Biochemist: The target is the protein NATD1 from Triatominae, the kissing bugs: MAAFLYKPLLRNLKLDVLQLQTKPLFLSSVLKGLIHDEEKHYFILKMPNGVAHVTYKKLNGVLDLNHTYVPEKFRGTGVAAALAKEVFDYCLRNGIHVKISCNYLERYYEAHSSFYQSIVV

The starting design is a 66-residue minibinder: SLENEVRALIRELESQGLHEAAELFREALRMIQRMARKGAISEEDAKEMMREVIKMQREVLRRNNQ

Here is the predicted structure of the unmutated complex.
Amino acid sequence: MAAFLYKPLLRNLKLDVLQLQTKPLFLSSVLKGLIHDEEKHYFILKMPNGVAHVTYKKLNGVLDLNHTYVPEKFRGTGVAAALAKEVFDYCLRNGIHVKISCNYLERYYEAHSSFYQSIVV
Amino acid sequence: SLENEVRALIRELESQGLHEAAELFREALRMIQRMARKGAISEEDAKEMMREVIKMQREVLRRNNQ
Repeated sequence: MAAFLYKPLLRNLKLDVLQLQTKPLFLSSVLKGLIHDEEKHYFILKMPNGVAHVTYKKLNGVLDLNHTYVPEKFRGTGVAAALAKEVFDYCLRNGIHVKISCNYLERYYEAHSSFYQSIVV
Repeated sequence: SLENEVRALIRELESQGLHEAAELFREALRMIQRMARKGAISEEDAKEMMREVIKMQREVLRRNNQ
């Protein structure tokens, strides 16, 4: 009786754990993972032949995301969108509130605001 | 071949109902392919990145089967 009710619950728990573990792992493999340099105030996405980054200014615990750089050779490959997603996901996951002062990131946010509106000031 | 491994992994992910994982796997591979087509990374780097993505996906499946 209890065994067959217990199996669906255990399967759901395994799926949830795997999904939490796979998102960072896949991004880490493709993009070498997001690095947050809190001392220099930037987020870095490393690629084999270059780096992309978002810089910010910190004001009263809010990160004002003010510049996005992607090397020209990576333009049109999805790297800018991946960097934006990684930064917003990081801030959402860590409860970090952001202000957006970068044209690219503002357009990205407008297209995905249902996911991130809780952290954007 | 990498193509055969990719197809087999996508088929297995879809058969287990892991549709979001399969879509993320495809998107990661397409991003690598675009980088290679534009010359942003070498073919050797692209193959290495694809192998790493495949390795991670196999680990996901291995954990899911335990």

Which site are we considering?

Structural biologist: A patch formed mainly by the target's loops L27 to K32, P48 to N49 and R75 to G78, with neighbouring helical residues such as F74 and K85. All the structures and binding effects we discuss are predicted rather than measured.

Biochemist: Does the binder bind better with the substitutions K38Q/E52Y?

Structural biologist: No, it is predicted to bind worse. These remove a positive charge from binder helix 2 and a negative one from helix 3. Neither design docks reliably, so contacts cannot explain the drop. The start remains the incumbent, our best design so far.

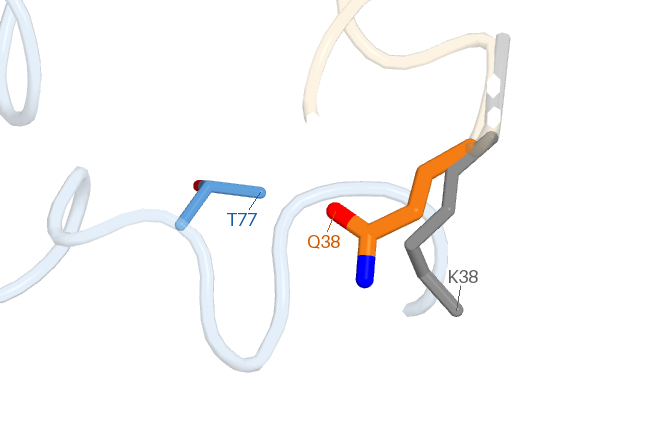
K38Q near target T77, with the old binder laid onto the new pose, the old side chain gray, the new one orange and the target blue. Only one of the repeated predictions is pictured each time, with dashes for its possible hydrogen bonds; the text counts only contacts that most of the models share.

Biochemist: M35D/V60Y/N64D: good idea or bad idea for binding?

Structural biologist: Bad idea; predicted binding drops, and the incumbent stays. Binder helices 2 and 3 each gain an acid, and helix 3 also gains a bulky ring. With no trustworthy pose, I cannot single out a cause.

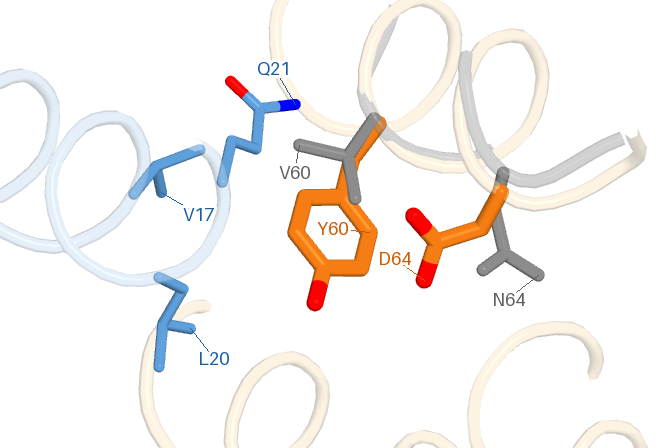
V60Y/N64D near target V17, L20 and Q21, with the old binder laid onto the new pose.

Biochemist: Does K38E/Q57M make the binder less effective?

Structural biologist: Yes, less effective in the predictions, so neither is kept. One reverses a charge on binder helix 2, and the other makes a polar position on helix 3 hydrophobic. The binder's placement remains uncertain.

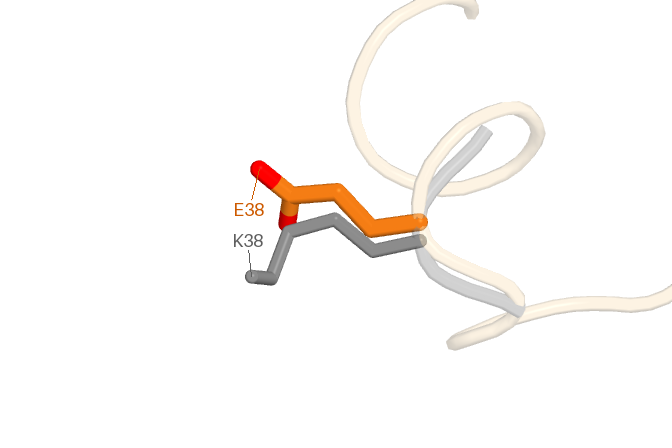
K38E, with the old binder laid onto the new pose and no target residue close enough to draw.

Biochemist: Is the D45E variant worse at binding than the incumbent?

Structural biologist: No, they are predicted to be comparable, and the incumbent stands. This acid on binder helix 3 grows by one methylene and keeps its charge, still without a dependable pose.

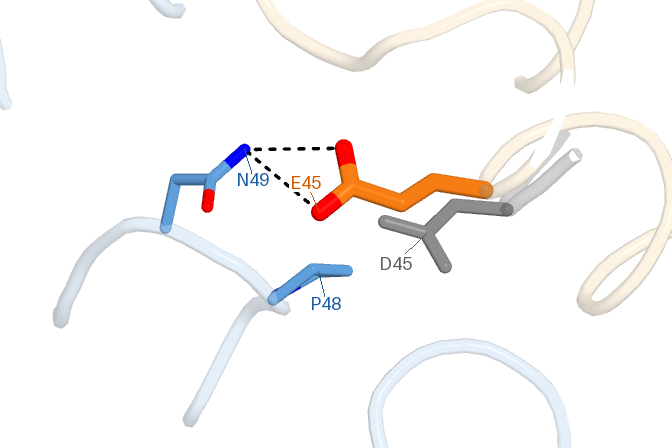
D45E beside target P48 and N49.

Biochemist: Tell me whether A28G/A40E/Q57M improves affinity.

Structural biologist: No, computed affinity drops, so we keep the start. The binder gains a glycine in helix 2, an acid in the following loop and a methionine in helix 3. Glycine can weaken a helix, but that is conjecture, given the combined substitutions and uncertain docking.

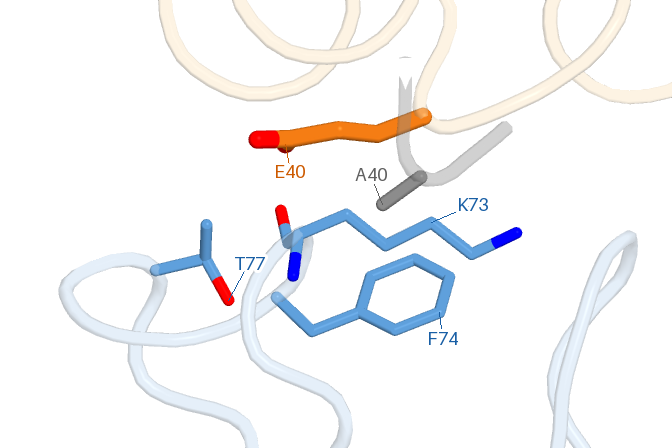
A40E beside target K73, F74 and T77.

Biochemist: Does it bind better with L24Y/A28D?

Structural biologist: Yes, predicted binding is better, and this becomes the incumbent. A credible pose emerges, with Y24 on binder helix 2 resting against target F26 and S28 and hydrogen-bonding to target E86 and the S28 backbone. Tyrosine offers both a ring and a hydroxyl to this mixed surface. Binder D28, a turn along, has no consistent partner, though neither substitution can take sole credit.

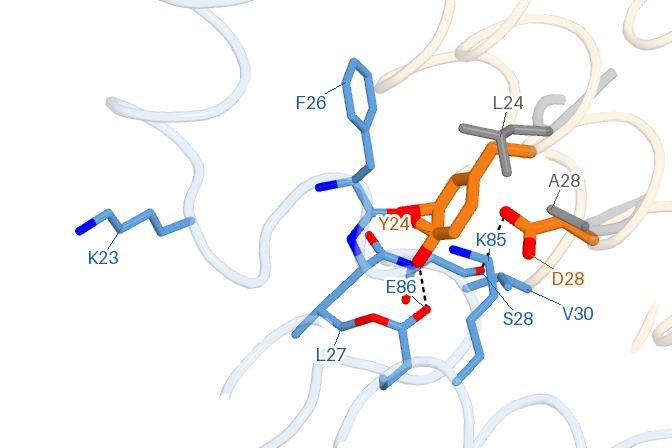
L24Y/A28D with target F26, S28, V30 and E86.

Biochemist: What about I41R, good or bad for binding?

Structural biologist: Bad; modelled binding drops sharply, so isoleucine stays. In the binder's loop, I41 lies against target P48, whereas arginine leaves the docking uncertain. A long, charged side chain probably suits that nonpolar ring poorly.

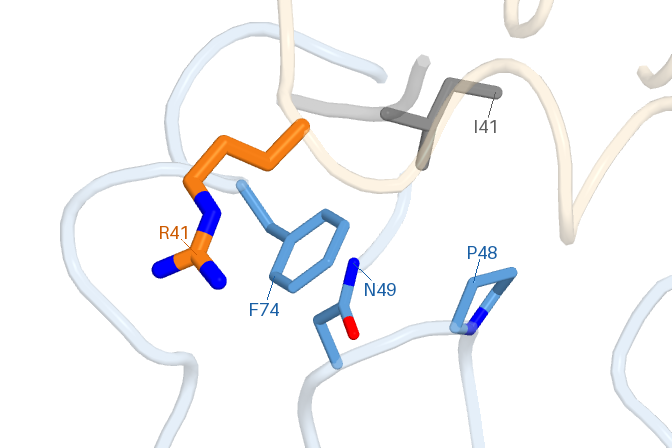
I41R near target P48, N49 and F74, with the variant laid onto the earlier pose.

Biochemist: Does Y24M render the binder less effective?

Structural biologist: Yes, it is expected to bind less well, and we keep tyrosine. Methionine cannot reproduce the hydroxyl's bonds to target S28 and E86, and no clear pose survives. Those bonds may help hold this particular arrangement.

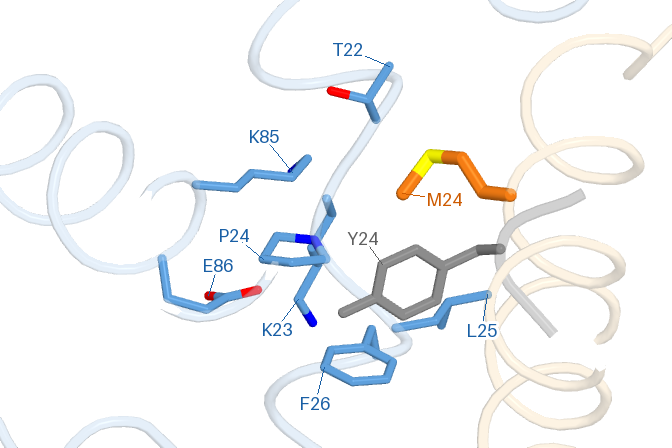
Y24M near target F26, K85 and E86.

Biochemist: Is Y24F/M49I worse than the incumbent?

Structural biologist: Yes, far worse by prediction, and it is dropped. Binder position 24 keeps its ring but loses its hydroxyl, while M49 on helix 3, which meets target V30 and P48, becomes shorter and branched. Either change could explain why the binder no longer docks reliably.

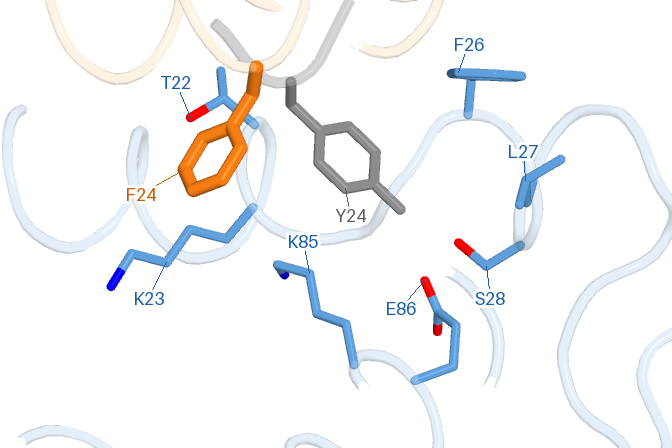
Y24F near target F26, S28 and E86.

Biochemist: Can you tell me whether Y24L/F25Y/D45E improves affinity?

Structural biologist: No, predicted affinity is steady, so the incumbent remains. The binder shifts, and its L24 only grazes target F26, without tyrosine's hydrogen bonds. Binder Y25 finds no lasting contact, while E45 stays against target P48 and adds a hydrogen bond to N49. Gains and losses may cancel.

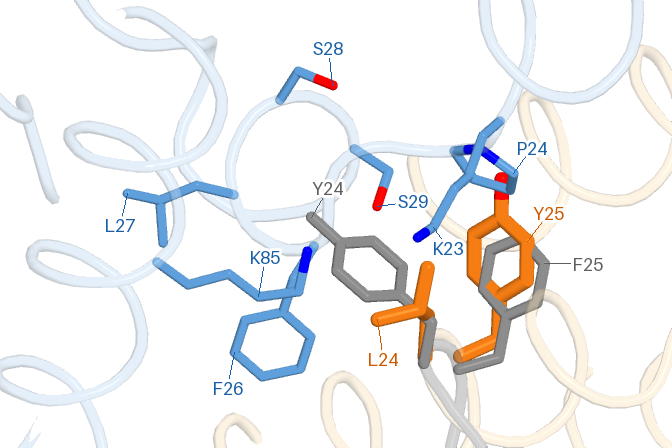
Y24L/F25Y near target F26, L27, S28 and S29.

Biochemist: Does the binder do better with D28G?

Structural biologist: No, computed binding is worse, so aspartate stays, despite having no regular partner. The pose moves: binder G28 brushes target L27, binder R34 hydrogen-bonds to the target's T77 backbone, and binder M56 meets target L25. Added contacts do not explain a loss; perhaps glycine loosens helix 2.

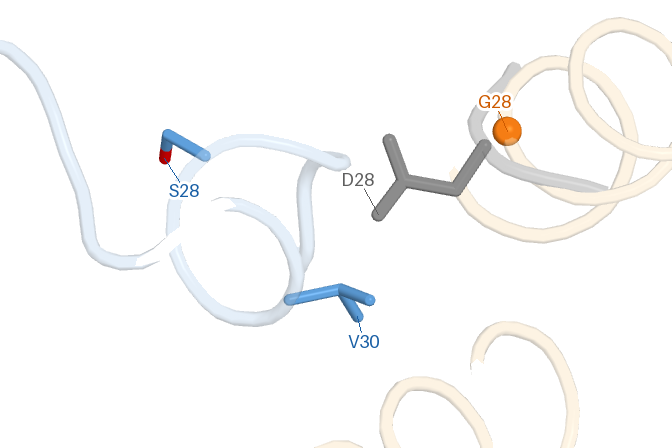
D28G beside target S28 and V30.

Biochemist: V60T/N65T: good idea or bad?

Structural biologist: Bad; expected binding falls, and neither is retained. On binder helix 3, V60 only skims target F26, and N65 has no persistent contact. With the threonines, the pose becomes uncertain. Threonine's modest helix propensity could matter, but such sparse contacts settle little.

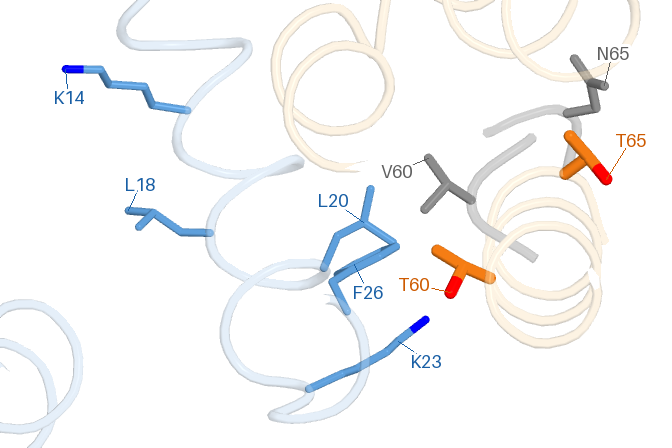
V60T/N65T near target L18, L20, K23 and F26.

Biochemist: Does F25Y alone make the binder less effective?

Structural biologist: No, it is predicted to be more effective, and becomes the incumbent. On binder helix 2, F25 has no stable target contact, whereas Y25 lightly touches target L27. The pose shifts, leaving binder Y24 against target K85 and still bonded to E86. The added hydroxyl may favor this new seating, since the light touch alone explains little.

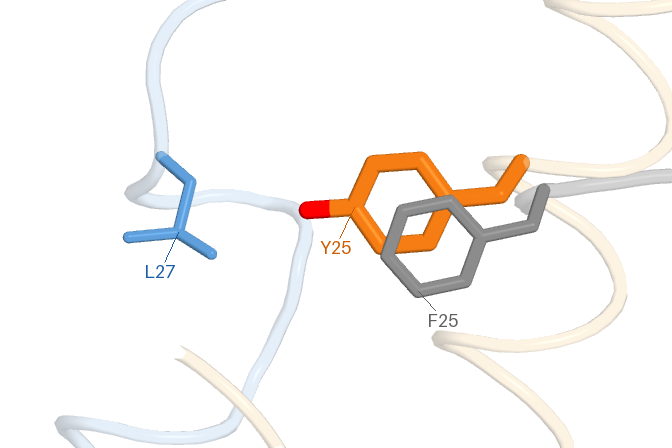
F25Y beside target L27.

Biochemist: Is Y24L/V53L/M56I worse than that incumbent?

Structural biologist: No, predicted binding is far better, and all three carry forward. Binder L24 gives up the bond to target E86 but nestles against L27, S29 and K85. On helix 3, L53 meets target V30 as valine does, while I56 trades methionine's packing against target S29 and V30 for glancing contacts along that loop.

Elsewhere, binder Y25 gains a hydrogen bond to the target's S28 backbone, binder I41 reaches target F74, and binder E52 meets target V30. A better fit across the whole face seems likely, though no single substitution can claim it.

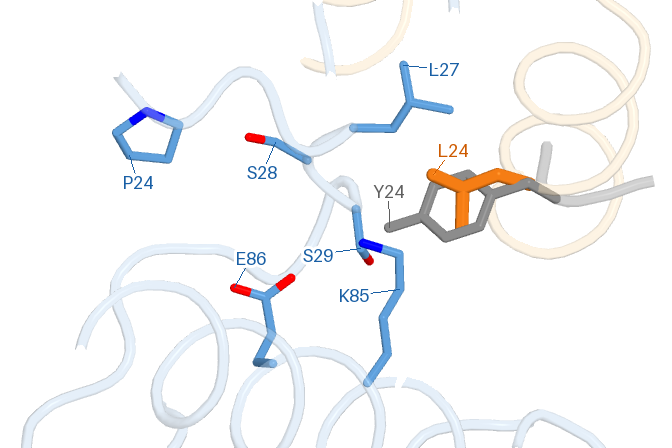
Y24L among target L27, S29, K85 and E86.

Biochemist: Does A40Y improve affinity?

Structural biologist: No, modelled affinity drops steeply, so alanine stays. In the binder's loop, A40 sits against target K73 and F74. Tyrosine leaves no convincing pose, probably because its ring needs more room than this spot offers.

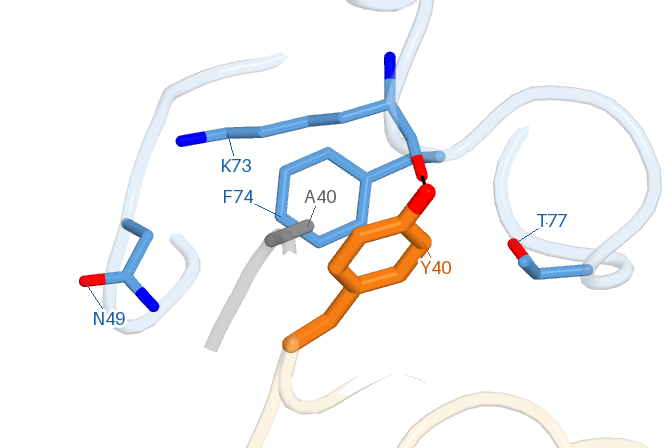
A40Y near target N49, K73, F74 and T77.

Biochemist: Does it bind better with D28S?

Structural biologist: No, the prediction is far worse, and aspartate is retained. In this incumbent, binder D28 lies against target S29 and V30, hydrogen-bonding to S29 and the V30 backbone. Serine instead meets target F26 in a shifted pose.

Binder A21 loses target L27, binder L24 loses target S29, and binder Y25 loses its backbone bond. New contacts from binder M31 to target A82 and binder I56 to target S29 do not compensate. Shorter, uncharged serine apparently cannot anchor that loop as the carboxylate does.

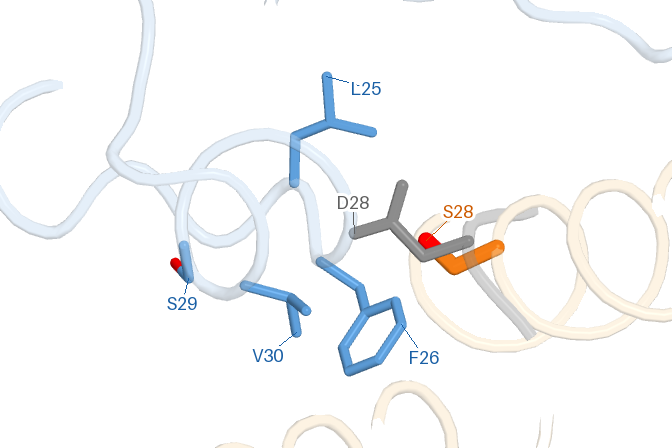
D28S near target L25, F26, S29 and V30.

Biochemist: Which design comes out best overall?

Structural biologist: The one carrying F25Y/A28D/V53L/M56I, with position 24 back to its original leucine. It has a confidently modelled interface and is predicted to bind far better than the start.

Its sequence is: SLENEVRALIRELESQGLHEAAELYREDLRMIQRMARKGAISEEDAKEMMRELIKIQREVLRRNNQ

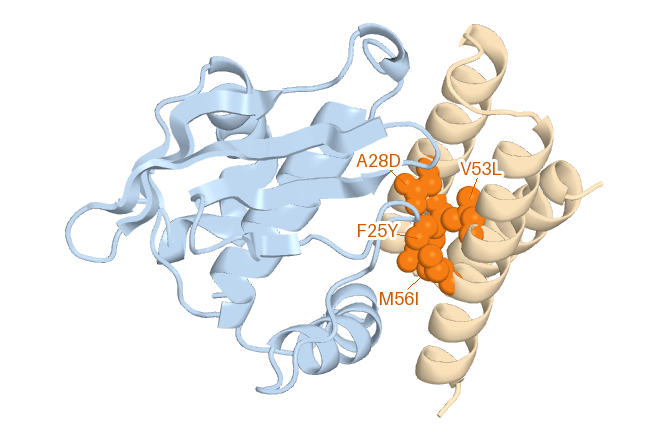
The final complex, with the target pale blue, the binder pale orange and side chains that differ from the start as orange spheres.

Biochemist: What does this target want from a binder?

Structural biologist: The predictions favor a helix 2 that grips the target's L27 to V30 stretch, with aspartate at binder position 28 and tyrosine at 25 for hydrogen bonds, and A21 and L24 for packing. Position 24 depends on context: leucine's best showing comes alongside Y25, L53 and I56.

They also favor hydrophobic side chains around target V30, supplied by binder I32, M49 and L53. Binder M31 and M35 cover the area around target T77, and binder E52 forms a salt bridge with target K32, though no variant isolates those roles. The binder's loop does best with a small residue at 40 and a nonpolar one at 41, facing target F74 and P48.

The predictions argue against a bulky ring at binder position 40, arginine at 41, methionine at 24, and glycine or serine at 28.